The starting design is a nanobody modelled against rodent beta-microseminoprotein.

Target sequence: MKALLGSFVVLATFMTSCNAQCYFIPGTEPGMNLNDECQDIDGAKYPVHKTWQTENCFECTCNEEGIQCCNKVPVPSGYDRLNCKTIFYKENCTYSVVERDDPGKTCDVSNWVL

Starting binder: QVQLVESGGGLVQAGGSLRLSCAASGYTSSIKIMGWFRQAPGKEREGVAAMNLERDAYLYADSVKGRFTISRDKGKNTVYLQMDSLKPEDTATYYCAALPSLFSLEDVLQWGQGTQVTVSS

In silico complex, binder last:
Amino acid sequence: MKALLGSFVVLATFMTSCNAQCYFIPGTEPGMNLNDECQDIDGAKYPVHKTWQTENCFECTCNEEGIQCCNKVPVPSGYDRLNCKTIFYKENCTYSVVERDDPGKTCDVSNWVL
Amino acid sequence: QVQLVESGGGLVQAGGSLRLSCAASGYTSSIKIMGWFRQAPGKEREGVAAMNLERDAYLYADSVKGRFTISRDKGKNTVYLQMDSLKPEDTATYYCAALPSLFSLEDVLQWGQGTQVTVSS
Repeated sequence: MKALLGSFVVLATFMTSCNAQCYFIPGTEPGMNLNDECQDIDGAKYPVHKTWQTENCFECTCNEEGIQCCNKVPVPSGYDRLNCKTIFYKENCTYSVVERDDPGKTCDVSNWVL
Repeated sequence: QVQLVESGGGLVQAGGSLRLSCAASGYTSSIKIMGWFRQAPGKEREGVAAMNLERDAYLYADSVKGRFTISRDKGKNTVYLQMDSLKPEDTATYYCAALPSLFSLEDVLQWGQGTQVTVSS
């Protein structure tokens, strides 16, 4: 049984072991994807072909079908899970792996996945 | 506070359909997003679909695109997940969540207790 990390929190919900986790926001109004812009879930508008990054470090692209967003933050997978834990830094869109008993010290990471 | 009541899970054959529902009650004024997450045994909880209740806007994980549809009753804090063309890999505990924004998953206002969906081959 895998112990849940205290940081299984935010980005664990979109991680997979296979490929970069992606989501899609379909066009919700007739003609919207034909009128050169997409609208995200909060109503912000983007021109077709624009690429941008969300606050949660997803890279999004507007196309004629809607918005596709994919995770671009490498996730650590090769480390000592007994003695180390992950910390996600939203400001830098990075993970760090640190010692559980001394988070000021980093752990070796042998593999990273998207 | 906020209470979430899920229903609609069960056992279904591959290729079949289920419809989940989630009703939010209590202090719902700060809910802007309701969504569905799932967790299979031995795996991390993952997002499935979400909806902005103020704008009737939707998003879907790519793994369920074209098969699942999120919807709601207008004027209510009740969302549905219509799950069609179910596959064994959709087997999981499905959780409803209420959020003040999509990009604040740390700020989940409430999780439901979960409803089991089992898809047999």

Residues are numbered sequentially along each chain, without an antibody numbering scheme. Every structure here is computed, and every binding outcome is a prediction rather than a measurement.

The binder's framework lies along a target strand, with Tyr60 and Asp62 making backbone hydrogen bonds to the backbone of target Phe24 and Cys22. In CDR2, Leu59 rests against target Tyr23 and Ile25, while Asn52, Arg55 and Ala57 gather around the target's Ile41 to Gly43 stretch. From CDR3, Leu102 reaches target Ile41 and Phe103 meets target Asn56.

## Candidate 1

I31T in CDR1 and R55F in CDR2 leave predicted affinity about the same. Neither Ile31 nor Thr31 has a lasting contact with the target. Phe55 lies against target Asp42 and Gly43 just as Arg55 does, which suggests that a positive charge adds little here despite the nearby acid. The starting design remains the running best.

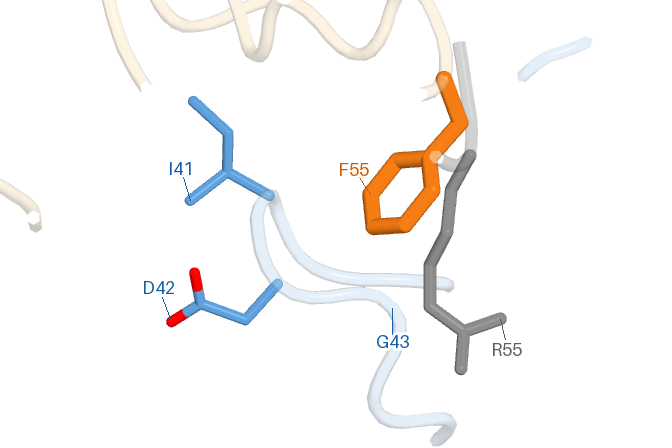
R55F beside target Ile41, Asp42 and Gly43, with the old side chain gray, the new one orange and target residues blue. Dashes in these pictures mark polar contacts in a single prediction; the description keeps to bonds found in a majority of the models.

## Candidate 2

With L59P in CDR2 and F103Y in CDR3, the modelled interaction gets much weaker. In the running best, Leu59 covers target Tyr23 and Ile25, and Phe103 meets target Asn56 through packing and a backbone hydrogen bond. The candidate has no reliable placement. Proline may distort the backbone beside the strand pairing at binder Tyr60, though the added tyrosine hydroxyl could also matter.

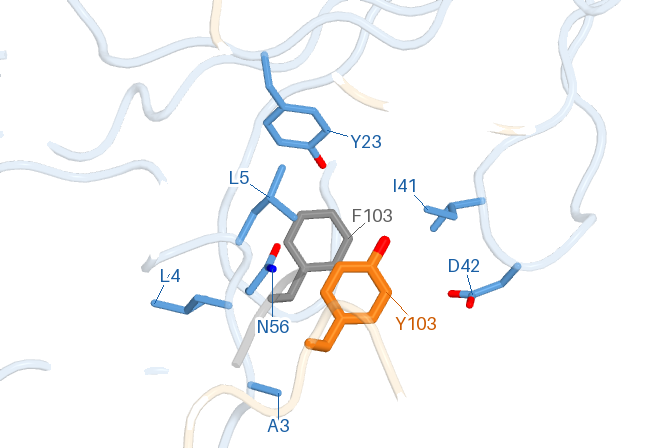
F103Y with target residues including Tyr23, Ile41, Asp42 and Asn56.

## Candidate 3

The CDR2 replacements E54K and R55I come out roughly level in the prediction and are not kept. Binder position 54 has no stable contact with either charge. The pose shifts, and Ile55 only grazes target Gln39 through Gly43, so the packing of Arg55 on target Asp42 and Gly43 seems dispensable.

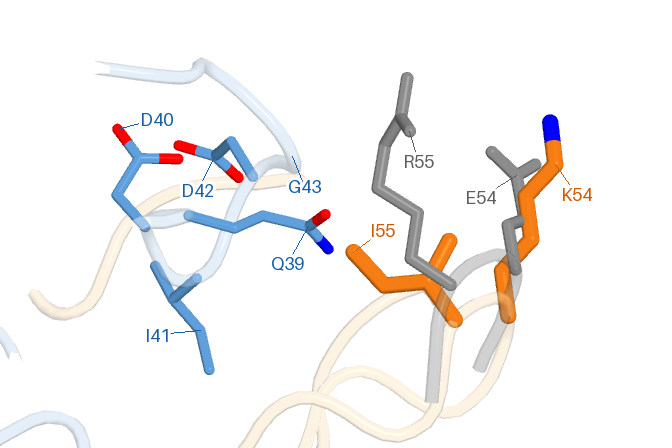
R55I and E54K with target Gln39 through Gly43.

## Candidate 4

Y58G and L59S in CDR2, with L105V in CDR3, are predicted to diminish binding sharply. Beforehand, Tyr58 brushes target Phe24 to Pro26 and Ile41, Leu59 sits on target Tyr23 and Ile25, and Leu105 touches target Val10. No dependable pose emerges afterward. A small polar serine would cover the hydrophobic patch poorly and glycine could loosen the strand, but their effects cannot be separated.

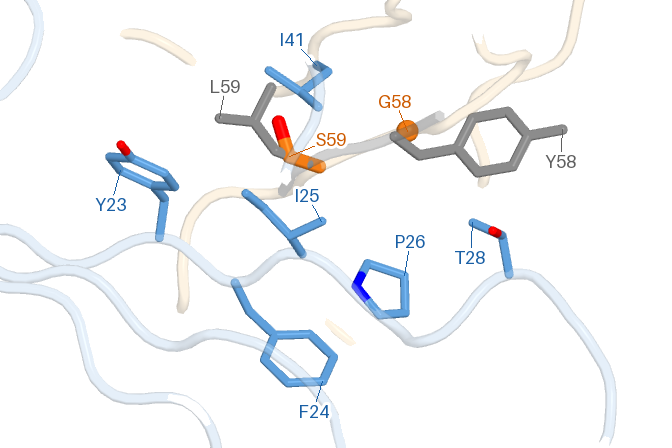
L59S and Y58G overlaid on the earlier pose, near target Tyr23 through Pro26 and Ile41.

## Candidate 5

R55I in CDR2, with S101R and L105P in CDR3, comes out ahead in the prediction. Ser101 has no persistent partner, whereas Arg101 forms a salt bridge with target Asp42 in a shifted pose. Ile55 skims target Gln39 through Gly43, Pro105 gives up the contact with target Val10, and binder Leu102 leaves target Ile41.

The new charge pair is a plausible source of the gain, since R55I brings no advantage in candidate 3, but proline may also help by shaping the loop. All three replacements enter the running best.

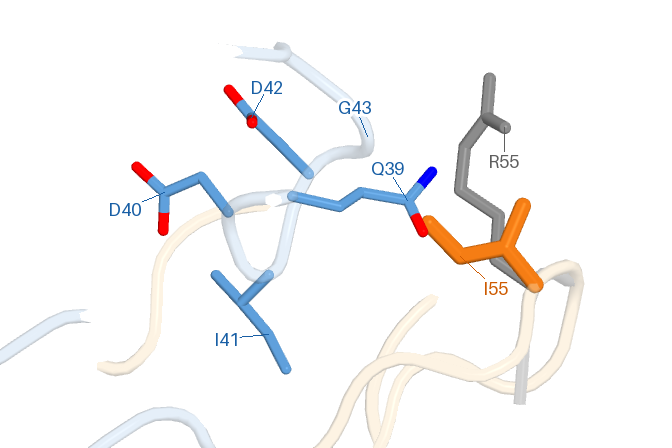
R55I near target Gln39 through Gly43, with the old binder overlaid on the new pose.

## Candidate 6

Predicted affinity is far lower with N52D in CDR2 and E106G in CDR3. Asn52 hydrogen-bonds to the backbone of target Ile41, while Glu106 hardly reaches target Tyr95. The candidate cannot be placed with confidence. Aspartate lacks the amide's hydrogen-bond donor and brings negative charge near target Asp40 and Asp42, a likely penalty, although glycine may also loosen CDR3.

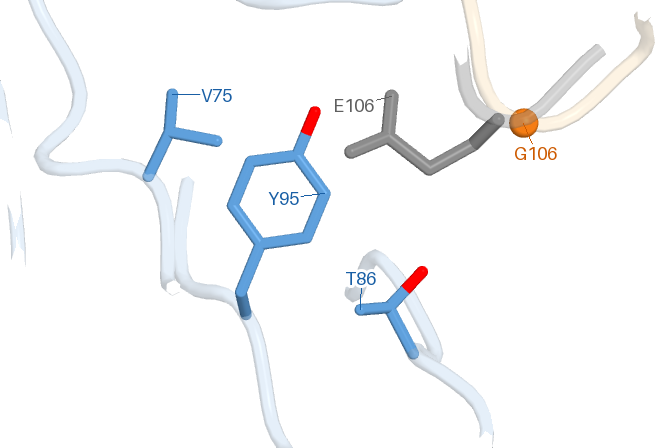
E106G overlaid on the earlier pose, with target Val75, Thr86 and Tyr95.

## Candidate 7

I33F in CDR1 and A57F in CDR2 are expected to hurt binding badly. Ile33 and Ala57 both pack against target Ile41 in the running best. The candidate adopts a different pose, where Phe33 has no regular partner and Phe57 lies on target Val10 and Tyr23. The space around Ile41 may be too tight for one or both rings.

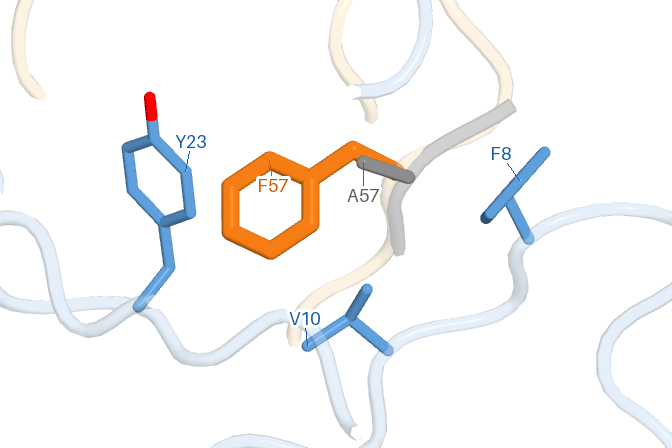
A57F with target Phe8, Val10 and Tyr23, the old binder overlaid on the new pose.

## Candidate 8

The modelled interaction gets stronger with D56R and A57V, both in CDR2. Val57 keeps alanine's contact with target Ile41 and extends to Gln39, as a modestly larger side chain might if there is a little room to fill. Asp56 only brushes target Gln39 and Arg56 makes no lasting contact, though the charge reversal could suit this acidic region. Binder Leu102 also gains packing against target Glu55. Either replacement may contribute, and both are carried forward.

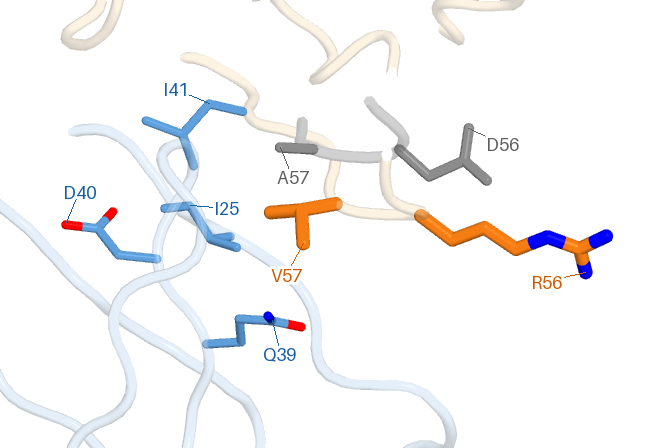
A57V and D56R with target Ile25, Gln39, Asp40 and Ile41.

## Candidate 9

M51L and L59W, in CDR2, fall far behind the running best in the prediction. Met51 has only a glancing contact with target Ile41, but Leu59 now nestles among target Tyr23, Ile25 and Ile41. No trustworthy pose is found for the pair. Tryptophan may be too bulky for that patch, or the replacement at 51 may disturb the support for CDR2.

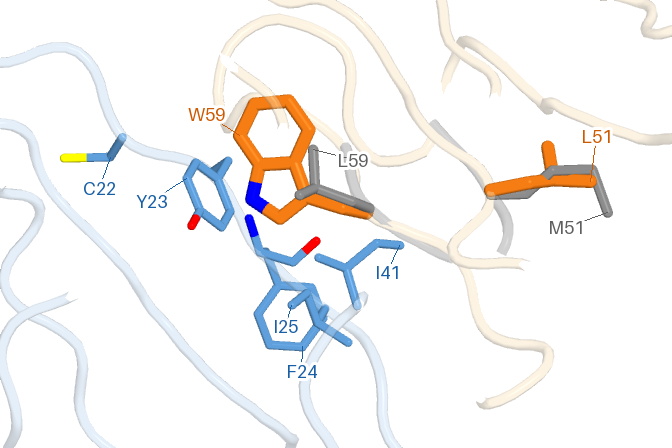
L59W and M51L overlaid on the earlier pose, with target Cys22 through Ile25 and Ile41.

## Candidate 10

L53T in CDR2 and D107N in CDR3 are predicted to boost binding. Neither position holds a steady target contact before or after, so direct contacts do not explain the gain. CDR3 does rearrange its partners: Leu102 gains packing on target Asn56, and Arg101 loses its salt bridge to target Asp42. Both replacements join the running best, in which Arg101 pairs with target Glu55 and the Leu102 backbone hydrogen-bonds to target Asp42.

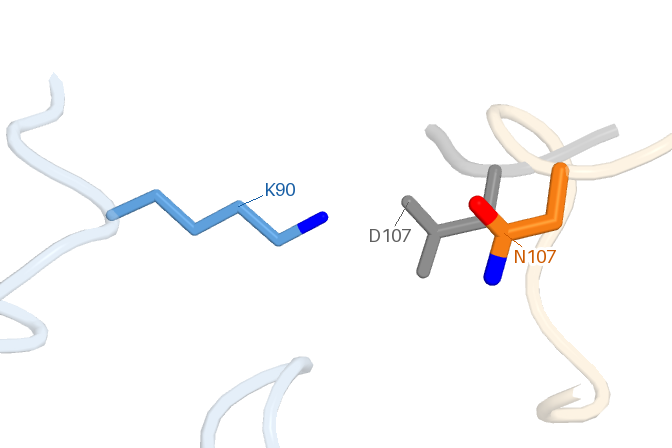
D107N with target Lys90.

## Candidate 11

Combining M51W in CDR2 with F103I in CDR3 gives much lower predicted affinity. Met51 and Phe103 touch target Ile41 only lightly, with Phe103 also grazing target Asn56, and the candidate's placement is uncertain. Such faint contacts hardly account for the loss. These side chains may instead help hold the binder's loops in shape.

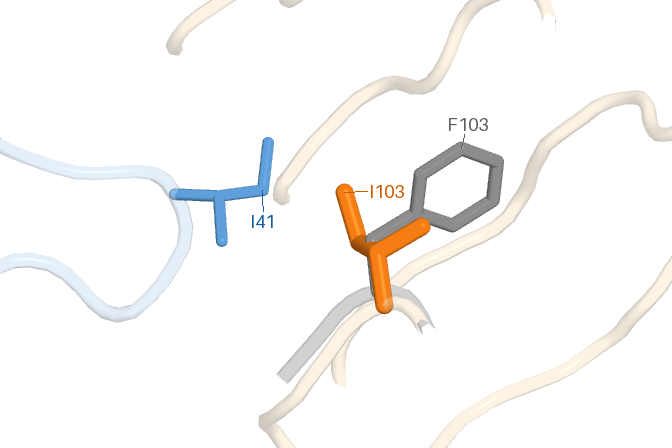
F103I overlaid on the earlier pose, beside target Ile41.

## Candidate 12

M51I and N52Y in CDR2 greatly weaken the modelled interaction. Met51 sits at the edge of target Ile41, and Asn52 bonds to that residue's backbone. There is no reliable new pose to inspect. A long tyrosine is unlikely to reproduce the short amide's hydrogen bond, though the branched Ile51 may share responsibility.

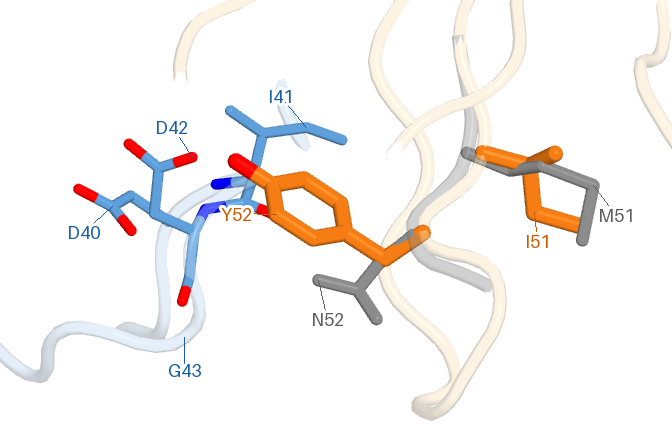
N52Y and M51I overlaid on the earlier pose, with target Asp40 through Gly43.

## Candidate 13

Y58K in CDR2, with R101L and L102K in CDR3, is expected to hurt binding severely. Tyr58 only skims target Phe24 to Pro26, whereas Arg101 pairs with target Glu55 and Leu102 engages target Asp42 and Asn56. The candidate finds no convincing pose. Leucine at 101 cannot form a salt bridge, and lysine at 102 may pack less well, so moving the positive charge one position along does not appear to compensate in this combination.

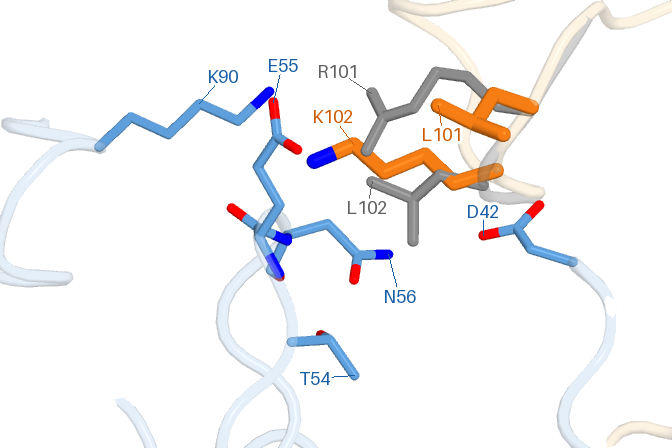
L102K and R101L overlaid on the earlier pose, with target residues including Asp42, Glu55 and Asn56.

## Candidate 14

The CDR2 pair N52D and R56F comes out far behind in the prediction. Arg56 has no stable target contact to lose, while Asn52 holds the backbone of target Ile41. With the new pose unresolved, suspicion falls on the aspartate shared with candidate 6, although losing the charge of Arg56 could add to the cost.

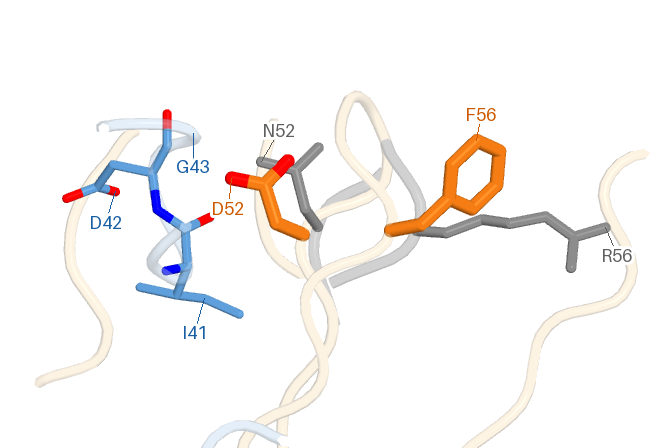
R56F and N52D overlaid on the earlier pose, with target Ile41, Asp42 and Gly43.

## Candidate 15

With N52M in CDR2 and F103V in CDR3, predicted affinity drops steeply. Methionine cannot donate the hydrogen bond to target Ile41, and valine removes a ring that lightly touches target Ile41 and Asn56. No pose is well supported. Since methionine is neutral, charge repulsion alone cannot explain all the losses involving binder position 52.

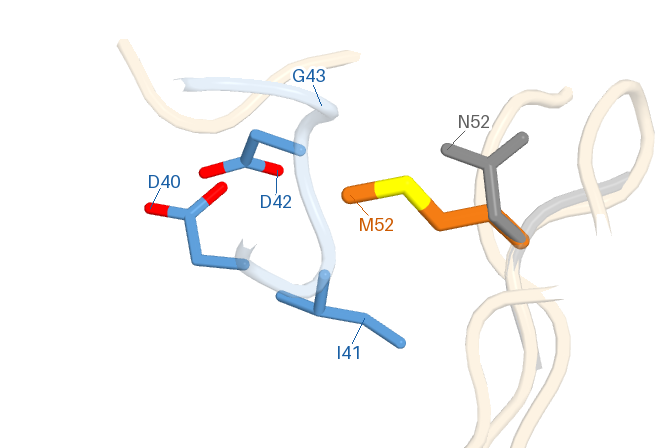
N52M overlaid on the earlier pose, with target Asp40 through Gly43.

## Candidate 16

Y58L and L59R in CDR2 are predicted to diminish binding greatly. The pose shifts, and Leu58 trades tyrosine's faint contacts for packing on target Gln39 to Ile41 and a backbone hydrogen bond with Gln39. Arg59 touches target Ile25 and Ile67, giving up leucine's contacts with Tyr23 and Ile41, and binder Ile55 loses its packing on target Gln39. The new contacts apparently do not repay the loss of the earlier hydrophobic fit.

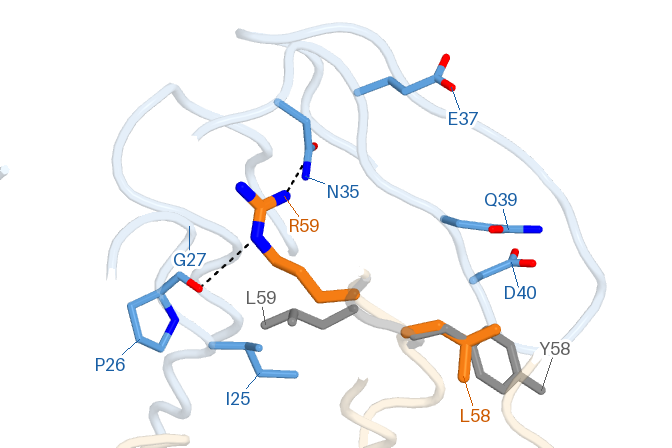
L59R and Y58L near target Ile25, Gln39 and Asp40, with the old binder overlaid on the new pose.

## Candidate 17

N52D in CDR2 and L102P in CDR3 make the modelled interaction far weaker. Asn52 bonds to target Ile41, while Leu102 bonds through its backbone to target Asp42 and rests on Asn56. The candidate has no credible placement. Aspartate removes a side-chain donor and proline removes a backbone NH, so both hydrogen bonds may be lost.

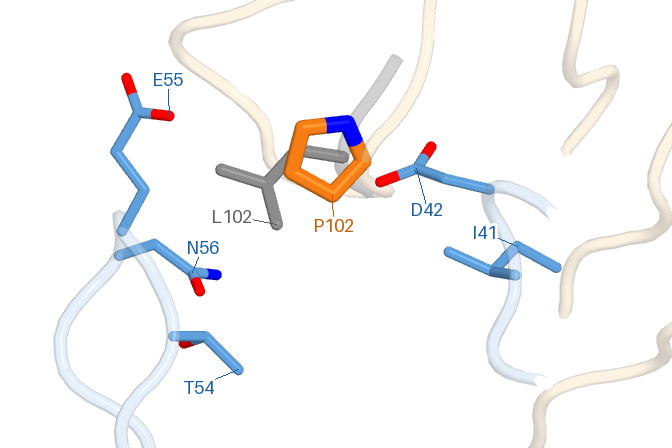
L102P overlaid on the earlier pose, with target residues including Asp42, Glu55 and Asn56.

## The resulting design

Candidate 10 is the overall best, with predicted affinity far higher than the start and a confidently modelled interface. It carries L53T, R55I, D56R, A57V, S101R, L105P and D107N.

Final binder: QVQLVESGGGLVQAGGSLRLSCAASGYTSSIKIMGWFRQAPGKEREGVAAMNTEIRVYLYADSVKGRFTISRDKGKNTVYLQMDSLKPEDTATYYCAALPRLFSPENVLQWGQGTQVTVSS

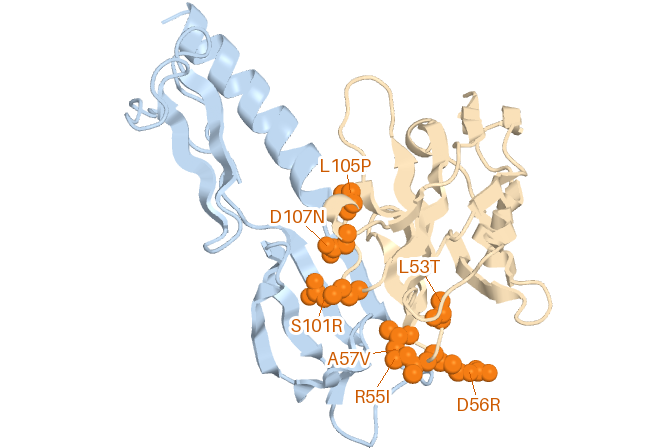
The whole final complex, with the target pale blue, the binder pale orange and side chains that differ from the start as orange spheres.

The predictions favor a binder that pairs with the target's Cys22 to Phe24 strand through framework Tyr60 and Asp62, with Lys65 against Phe24, although no candidate tests these positions. Beside that strand, they favor aliphatic side chains of moderate size: binder Ile33, Val57 and Leu59 surround target Ile41, Leu59 also covers target Tyr23 and Ile25, and Ile55 meets target Gln39. The preferred polar contacts are a short amide at binder position 52 for the target's Ile41 backbone, arginine at 101 for target Glu55, and the Leu102 backbone for target Asp42. Binder Leu102 and Ser104 also rest on target Asn56.

Binder positions 31, 54 and 55 appear tolerant. The predictions disfavor replacing Asn52, exchanging Leu59 for proline or a polar, charged or bulky residue, and placing rings at both 33 and 57. Candidates that alter Met51, Tyr58, Arg101, Leu102 or Phe103 also fall far behind. Because every candidate combines replacements, each single-position preference remains an inference.